# Nanobody variants against an HMA domain-containing protein

Target, an HMA domain-containing protein from Mesangiospermae: MDYRLYCMTLRMNIDCNGCYHKIRRALLQMQELESHLIDRKHGRVSVCGAFIPQDVAIKIRKRTNRRVEILEVREAAPPPPPPAAGGGGDGGAGHMA

Starting nanobody, numbered sequentially along the chain: QLQLVETGGGLVKPGGSLRLSCVVSGFTSSSAIMAWVRQAPGKELEWVSVIRLRSGRIYYADSVKGRFTISTDNAKNTLYLQMSSLKPEDTAVYYCARGMFWGISIKYYWGQGTQVTVSS

This is the structural model for those sequences.
Amino acid sequence: MDYRLYCMTLRMNIDCNGCYHKIRRALLQMQELESHLIDRKHGRVSVCGAFIPQDVAIKIRKRTNRRVEILEVREAAPPPPPPAAGGGGDGGAGHMA
Amino acid sequence: QLQLVETGGGLVKPGGSLRLSCVVSGFTSSSAIMAWVRQAPGKELEWVSVIRLRSGRIYYADSVKGRFTISTDNAKNTLYLQMSSLKPEDTAVYYCARGMFWGISIKYYWGQGTQVTVSS
Repeated sequence: MDYRLYCMTLRMNIDCNGCYHKIRRALLQMQELESHLIDRKHGRVSVCGAFIPQDVAIKIRKRTNRRVEILEVREAAPPPPPPAAGGGGDGGAGHMA
Repeated sequence: QLQLVETGGGLVKPGGSLRLSCVVSGFTSSSAIMAWVRQAPGKELEWVSVIRLRSGRIYYADSVKGRFTISTDNAKNTLYLQMSSLKPEDTAVYYCARGMFWGISIKYYWGQGTQVTVSS
């Protein structure tokens, strides 16, 4: 089982409040997603979690009955741990912005 | 200031058992992962086990499957690693890690590590 985390950005049509709510509800029901961000103005949905990108895109399409286009997939690489056995953890950031 | 403190390490004979604890204090979010990561002398880091706190999904490295069990106690903000059938190859510093999500950003926090030594 792959423990790697991915962040993925999808293009989706989000042109109404009903559309927004359907998409949000679908994402919240998906346990493989750890976080999401819905950008209504640009018609983009970003998700992060432990998943196979194509499987998540297909699941979102099926649950929302909306066209889904994968724009970007990025591994949320874990930071290196502290090099020495001392001090509190100050790991690097896994930033996907 | 999120802090992670590991305890429970020590010297144990092959075949023995040990339970590691990681107490988390400070601000936490509901969307997070917790992990045990170890580093044996002269070796690269190995991700031993990961738990997704939101979903409950768990990962184990092949080297520990069937011998180690990860679990959480939310009331105590504590992550556990129950280690059984310990082998000399399990000798390492064991670190607790927490990955926290902010939108599409993730930040990891690490504890100081606890030494586990498996030796005759």

All structures and changes in binding described here are computed, and none has been checked by measurement.

## 1. M100E/W102S/I106V

Problem: What does M100E/W102S/I106V, three edits in CDR3, do to the starting binder?

Solution: The modelled interface improves, and this variant becomes the parent sequence. The pose shifts, and the smaller V106 rests on target A76, whereas I106 lay against target L5. Binder Y108 gains packing and a hydrogen bond with target A76, and framework Y95 meets target P81, although binder I104 leaves target C48. Binder positions 100 and 102 make little or no contact before or after, so polar side chains may suit them. No single edit can be credited.

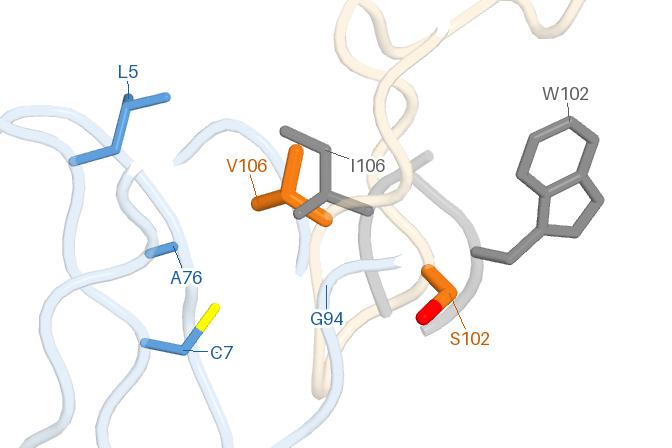
Binder edits I106V/W102S, with old side chains in gray, new ones in orange and target L5, C7, A76 and G94 in blue. The close-ups each come from a single predicted structure, whose polar contacts are dashed; the text counts only contacts that most of the models share.

## 2. V50Y/Y59R

Problem: How does the CDR2 pair V50Y/Y59R compare with the parent sequence?

Solution: It is inferior by the score. Both original side chains lie against target Y3. Binder Y50 keeps that contact and adds a hydrogen bond to target D2, but R59 finds no lasting partner. As the pose moves, framework W110 loses its packing on target P78 and its bond to the P79 backbone. These losses appear to outweigh the new bond.

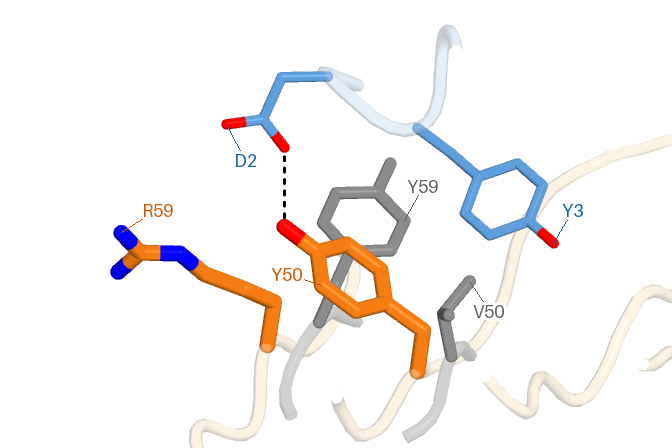
Binder edits V50Y/Y59R beside target D2 and Y3.

## 3. Y59L/S105P/Y108H

Problem: What follows from Y59L/S105P/Y108H, which spans CDR2 and CDR3?

Solution: Predicted affinity falls sharply. No reliable pose emerges, so only the old contacts offer clues. In the parent sequence, Y59 meets target Y3, while Y108 covers target L5 and A76 through P79. Replacing both tyrosines may remove too much packing surface, and proline could distort CDR3 even though S105 only grazes the target.

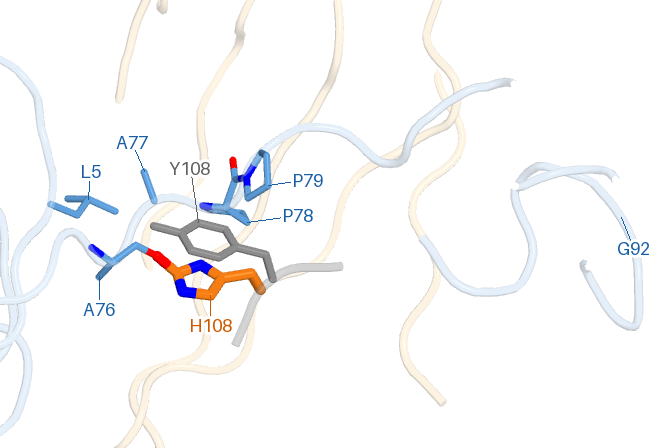
Binder edit Y108H with target L5, A76 through P79 and G92.

## 4. R52G/R54S

Problem: What happens when R52G/R54S takes two arginines out of CDR2?

Solution: The variant is favored by the calculation, and both edits carry forward. Binder G52 gives up the arginine's salt bridge to target E34 and its bonds to the backbone of Q31 and E32. Binder S54 keeps the bond to the target backbone at E34 but not at L33. In the shifted pose, binder S55 gains two hydrogen bonds with target E34, and binder V106 reaches target L5. Smaller side chains may let the loop engage that glutamate another way.

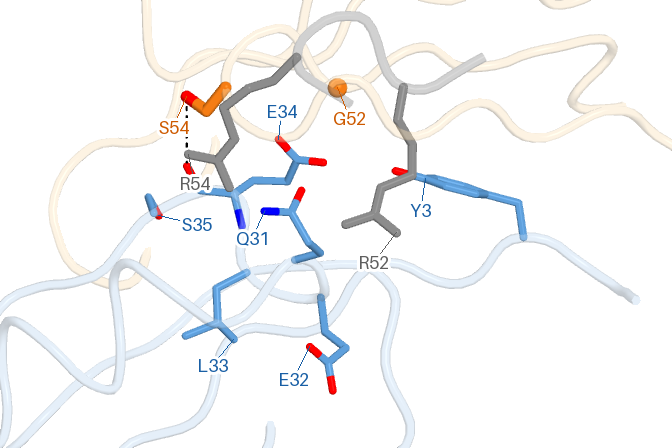
Binder edits R52G/R54S near target Y3 and Q31 through S35.

## 5. S31R/S55F/F101N

Problem: How does S31R/S55F/F101N, one edit in each CDR, fare?

Solution: The modelled interface deteriorates severely, and the binder cannot be placed with confidence. In the parent sequence, S31 and S55 both hydrogen-bond to target E34, and F101 nestles among target L5, E34, S35 and C48. Bulky replacements for the serines may crowd this area, while asparagine lacks the ring's nonpolar surface.

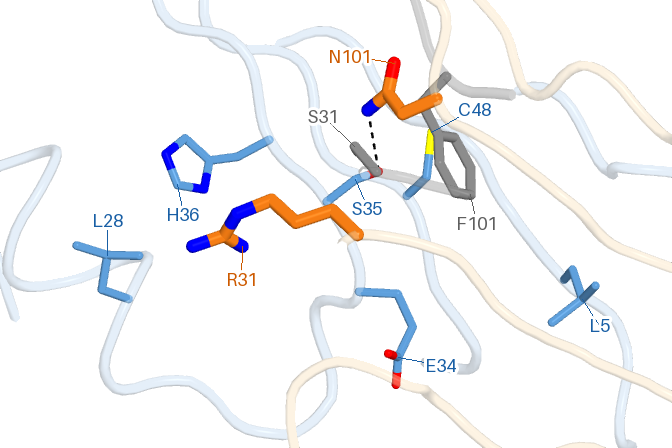
Binder edits S31R/F101N among target L5, E34, S35, H36 and C48.

## 6. G52R/G99I

Problem: What is the effect of G52R/G99I, which returns an arginine to CDR2 and enlarges a CDR3 residue?

Solution: Predicted affinity rises, making this the new parent sequence. Where glycine only brushed target E34, binder R52 forms a salt bridge with it and hydrogen-bonds to target Q31 and L33. The pose adjusts: binder S54 and S55 lose their bonds to target E34, but framework W47 bonds to the target Y3 backbone and meets L5, and binder G103 bonds to target S35.

Binder I99 makes only faint contact with target L5, where glycine had no steady partner, so any contribution may come through loop shape. Variants that remove and restore R52 are both favored, which suggests that the accompanying edits matter.

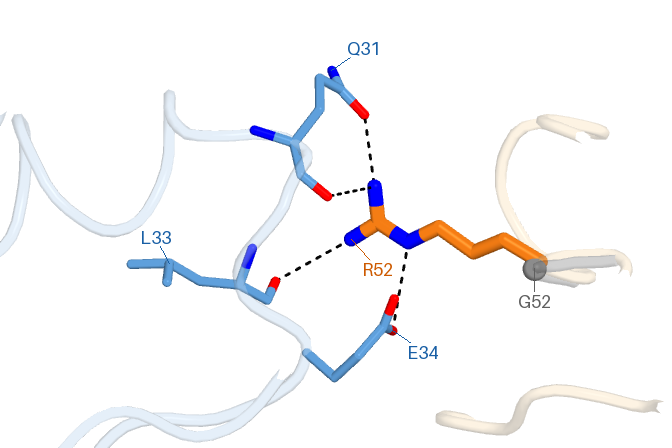
Binder edit G52R with target Q31, L33 and E34, the earlier binder overlaid on the variant's pose.

## 7. S105I/Y108L

Problem: How does the binder respond to two aliphatic CDR3 edits, S105I/Y108L?

Solution: The pair is expected to reduce affinity. Binder position 105 has no steady contact as either residue. Binder L108 still touches target P78 and P79, but lacks the tyrosine's packing on A77 and its hydrogen bond to the A76 backbone. Framework W47 and W110 each lose a contact too. A flat ring seems better matched to this alanine- and proline-rich stretch.

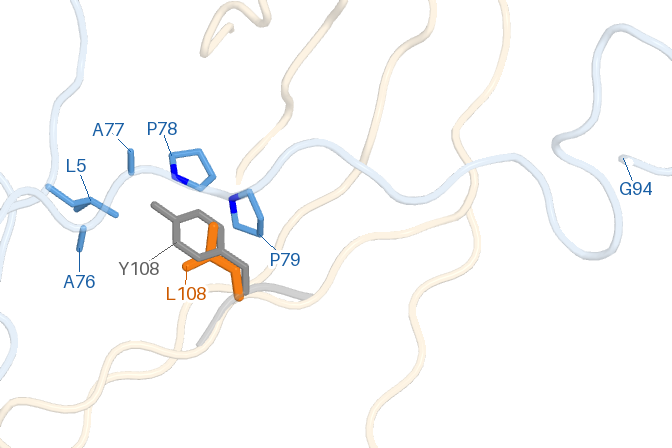
Binder edit Y108L alongside target L5, A76 through P79 and G94.

## 8. R52Y/I99P/S105G

Problem: Where does R52Y/I99P/S105G stand against the parent sequence?

Solution: It is far inferior by the score. Binder Y52 turns to target Y3 and A50, abandoning the arginine's polar network with Q31, L33 and E34. Binder P99 lies against target L5 and G105 skims target C48, but the altered pose costs binder S31 and W47 their bonds to the target backbone. The lost salt bridge is a plausible cause, as is a CDR3 reshaped by proline and glycine.

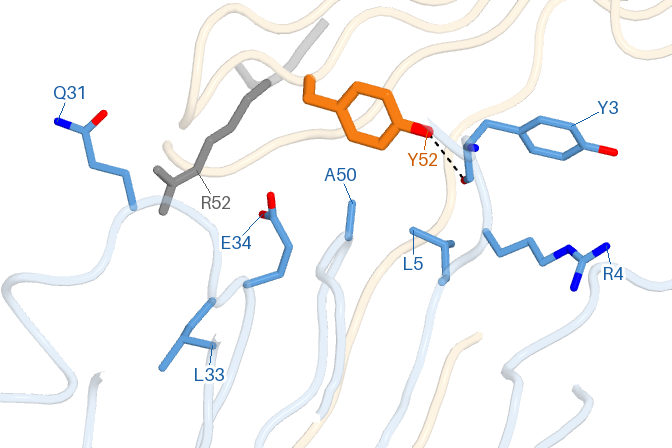
Binder edit R52Y with target Y3, Q31, L33, E34 and A50.

## 9. V50D/V106I

Problem: What comes of replacing two binder valines through V50D/V106I?

Solution: The calculation strongly disfavors it. In CDR2, D50 all but loses the valine's contact with target Y3, and nearby framework W47 loses its bond to that residue and its packing on target L5. In CDR3, I106 keeps target A76 and trades C48 for C7. A charge at a nonpolar contact looks the likelier cost, though the edits are not tested separately.

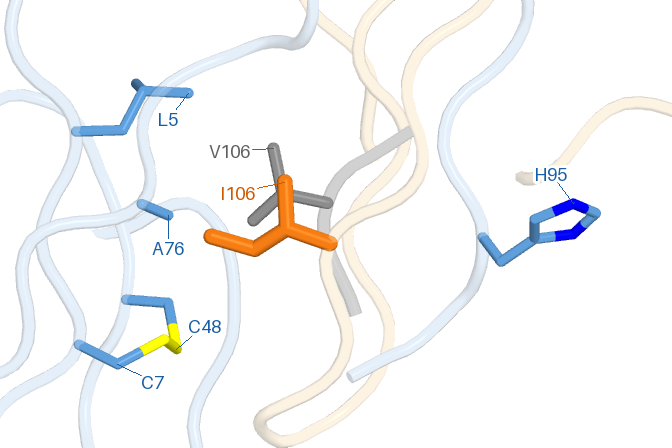
Binder edit V106I amid target L5, C7, C48, A76 and H95.

## 10. I104T/Y108L

Problem: What does I104T/Y108L do in CDR3?

Solution: Predicted affinity falls steeply. Binder T104 stays against target L37 but loses the isoleucine's backbone hydrogen bond to target R74. Binder L108 again lets go of target A76 and A77, and new contacts with target G94 and M96 do not appear to compensate. The loop may suffer from losing two attachments at once.

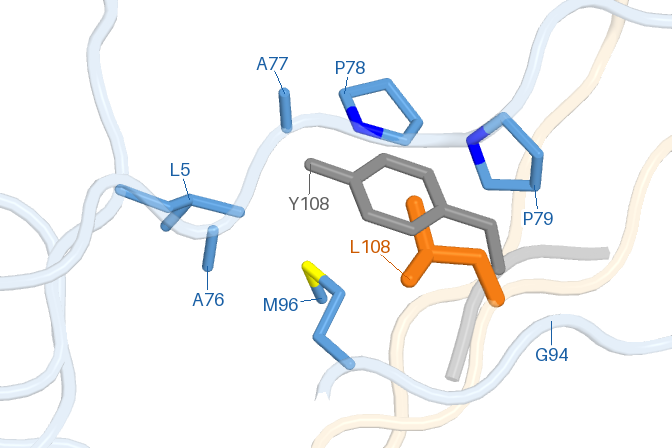
Binder edit Y108L near target A76 through P79, G94 and M96.

## 11. Y59I/I104W

Problem: How does Y59I/I104W, removing a ring from CDR2 and adding one to CDR3, turn out?

Solution: The modelled interface deteriorates markedly. Binder I59 touches target M1 but lacks the tyrosine's bond to its backbone and the packing on target Y3. Binder W104 retains the bond to target R74 while moving from L37 to S46. The pose changes, and framework W47 and W110 both leave target P78, so the damage seems to spread beyond the edited sites.

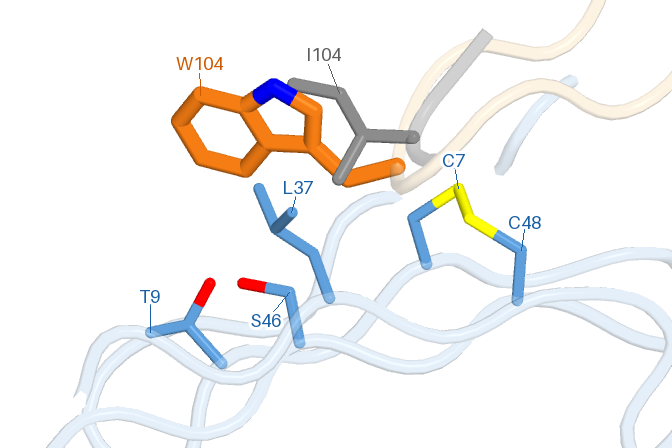
Binder edit I104W with target C7, T9, L37, S46 and C48.

## 12. F101K/S105L

Problem: What is predicted for F101K/S105L in CDR3?

Solution: It is expected to reduce affinity greatly, and it yields no trustworthy pose. In the parent sequence, F101 sits against target L5, E34 and C48, while S105 has no stable partner. Lysine could in principle pair with the glutamate, but its charge probably fits poorly beside leucine and cysteine.

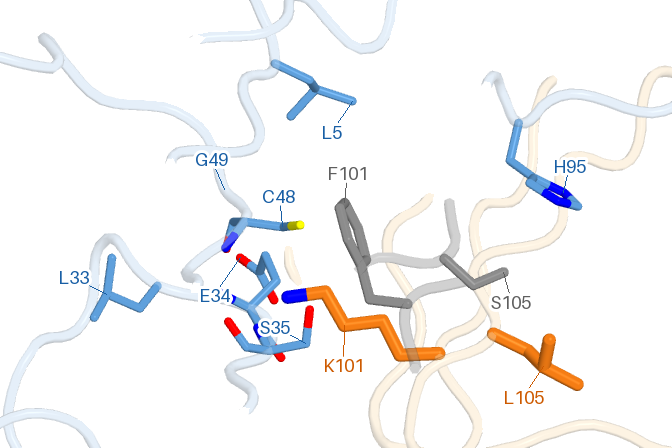
Binder edits F101K/S105L, overlaid on the parent sequence's pose, near target L5, E34, S35 and C48.

## 13. F101H/V106Q

Problem: How do the more polar CDR3 side chains of F101H/V106Q perform?

Solution: The variant is heavily disfavored by the calculation. Binder H101 holds target E34 but loses L5 and C48, and binder Q106 holds target A76 but also loses C48. Histidine is aromatic, so this patch on the target's strand seems to need nonpolar character as well as a ring.

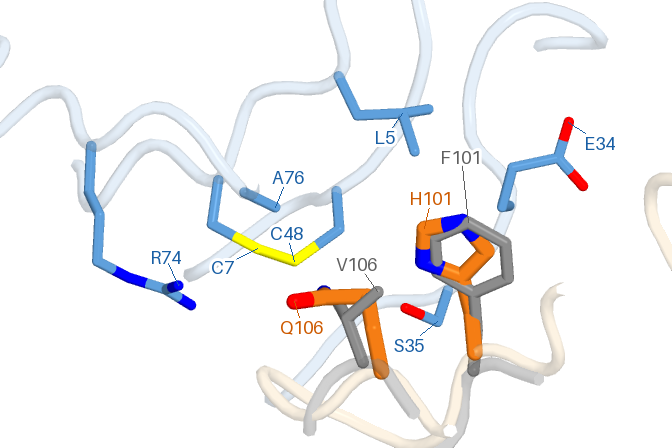
Binder edits F101H/V106Q beside target L5, E34, C48 and A76.

## 14. V106W/Y108L

Problem: What if V106W/Y108L moves aromatic bulk along CDR3?

Solution: By the score, the result is much inferior. Binder W106 leaves target C48 and spreads over C7, R74, A76, G94 and H95. Binder L108 exchanges target A76 and A77 for G91 and G92, while binder S31 and W47 lose their hydrogen bonds. Many new contacts involve the target's glycine-rich tail, which is probably flexible and may offer little stability.

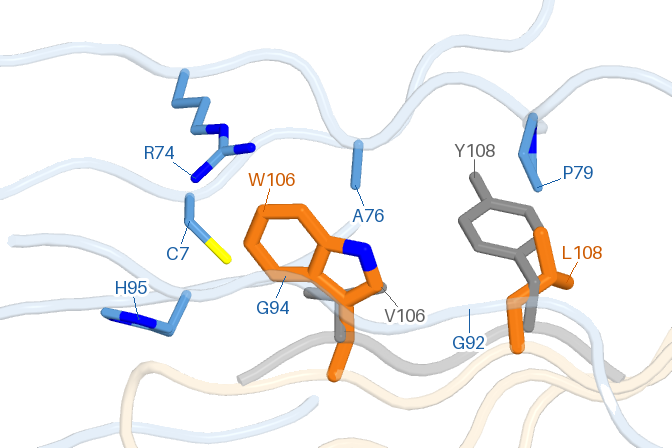
Binder edits V106W/Y108L with target C7, R74, A76, P79, G92, G94 and H95.

## 15. V50D/R52G/Y108F

Problem: How does V50D/R52G/Y108F, across CDR2 and CDR3, affect the complex?

Solution: Predicted affinity falls. Binder G52 forfeits the salt bridge to target E34 and the nearby hydrogen bonds. Binder D50 now bonds to target Y3, yet framework W47 again loses its Y3 bond and L5 contact on the target. Binder F108 drops the bond to target A76 but still covers A76 through P79. The drop is smaller than in variant 9, so aspartate at binder position 50 does not always come with a large loss.

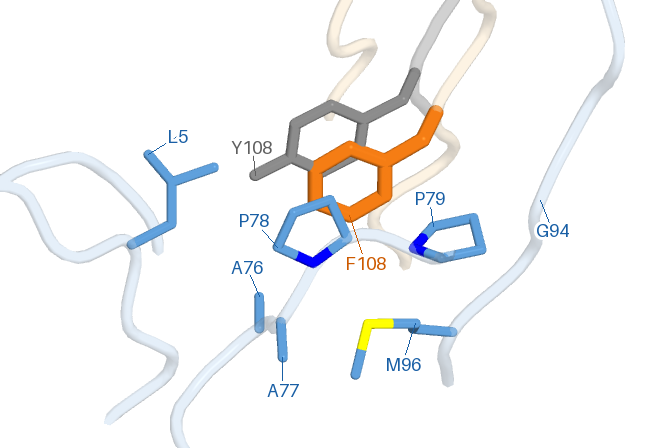
Binder edit Y108F alongside target L5, A76 through P79, G94 and M96.

## 16. I33L/F101N

Problem: What results from I33L/F101N, in CDR1 and CDR3?

Solution: The modelled interface deteriorates greatly. Binder L33 preserves the contact with target L5 and adds E34. Binder N101 keeps only target E34, losing L5 and C48, and binder V106 also slips off C48. As with histidine at position 101, lost nonpolar packing is the likely explanation.

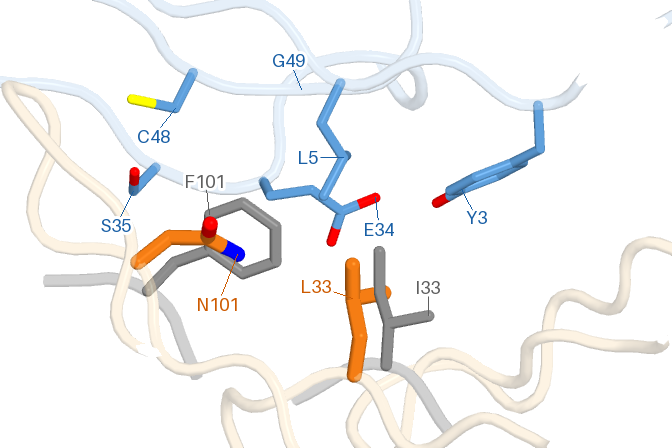
Binder edits I33L/F101N among target Y3, L5, E34, S35 and C48.

## What the predictions favor

The best design is variant 6, far superior to the start by the score. It carries R54S/G99I/M100E/W102S/I106V, with R52 restored.

Final sequence: QLQLVETGGGLVKPGGSLRLSCVVSGFTSSSAIMAWVRQAPGKELEWVSVIRLSSGRIYYADSVKGRFTISTDNAKNTLYLQMSSLKPEDTAVYYCARIEFSGISVKYYWGQGTQVTVSS

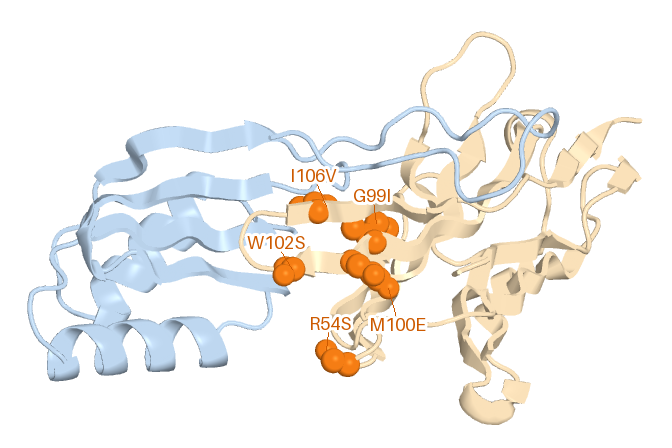
The whole final complex, with the target in pale blue, the binder in pale orange and side chains that differ from the start as orange spheres.

Every variant combines edits, so preferences at single positions are inferences. The predictions favor nonpolar cover for target L5 and C48, chiefly from binder F101, with a compact V106 spanning target C48 and A76. Binder I104 extends that cover to target L37. Around target E34 they favor polar partners: binder S31, and R52 in the company of S54 and I99.

Aromatic side chains carry much of the rest. Binder W47 and Y59, helped by V50, surround target Y3. Binder Y108 and framework L45, Y95 and W110 line the target's proline-rich stretch from A76 to P82. Binder positions 100 and 102 accept polar residues.

The predictions argue against polar or charged residues at binder position 101, leucine at 108, and replacing V50 or Y59. Variants that enlarge V106 or replace I104 are also disfavored, as are those that edit S105, though its sparse contacts do not explain why. New contacts with the target's glycine-rich tail are not predicted to make up for losses at the main site.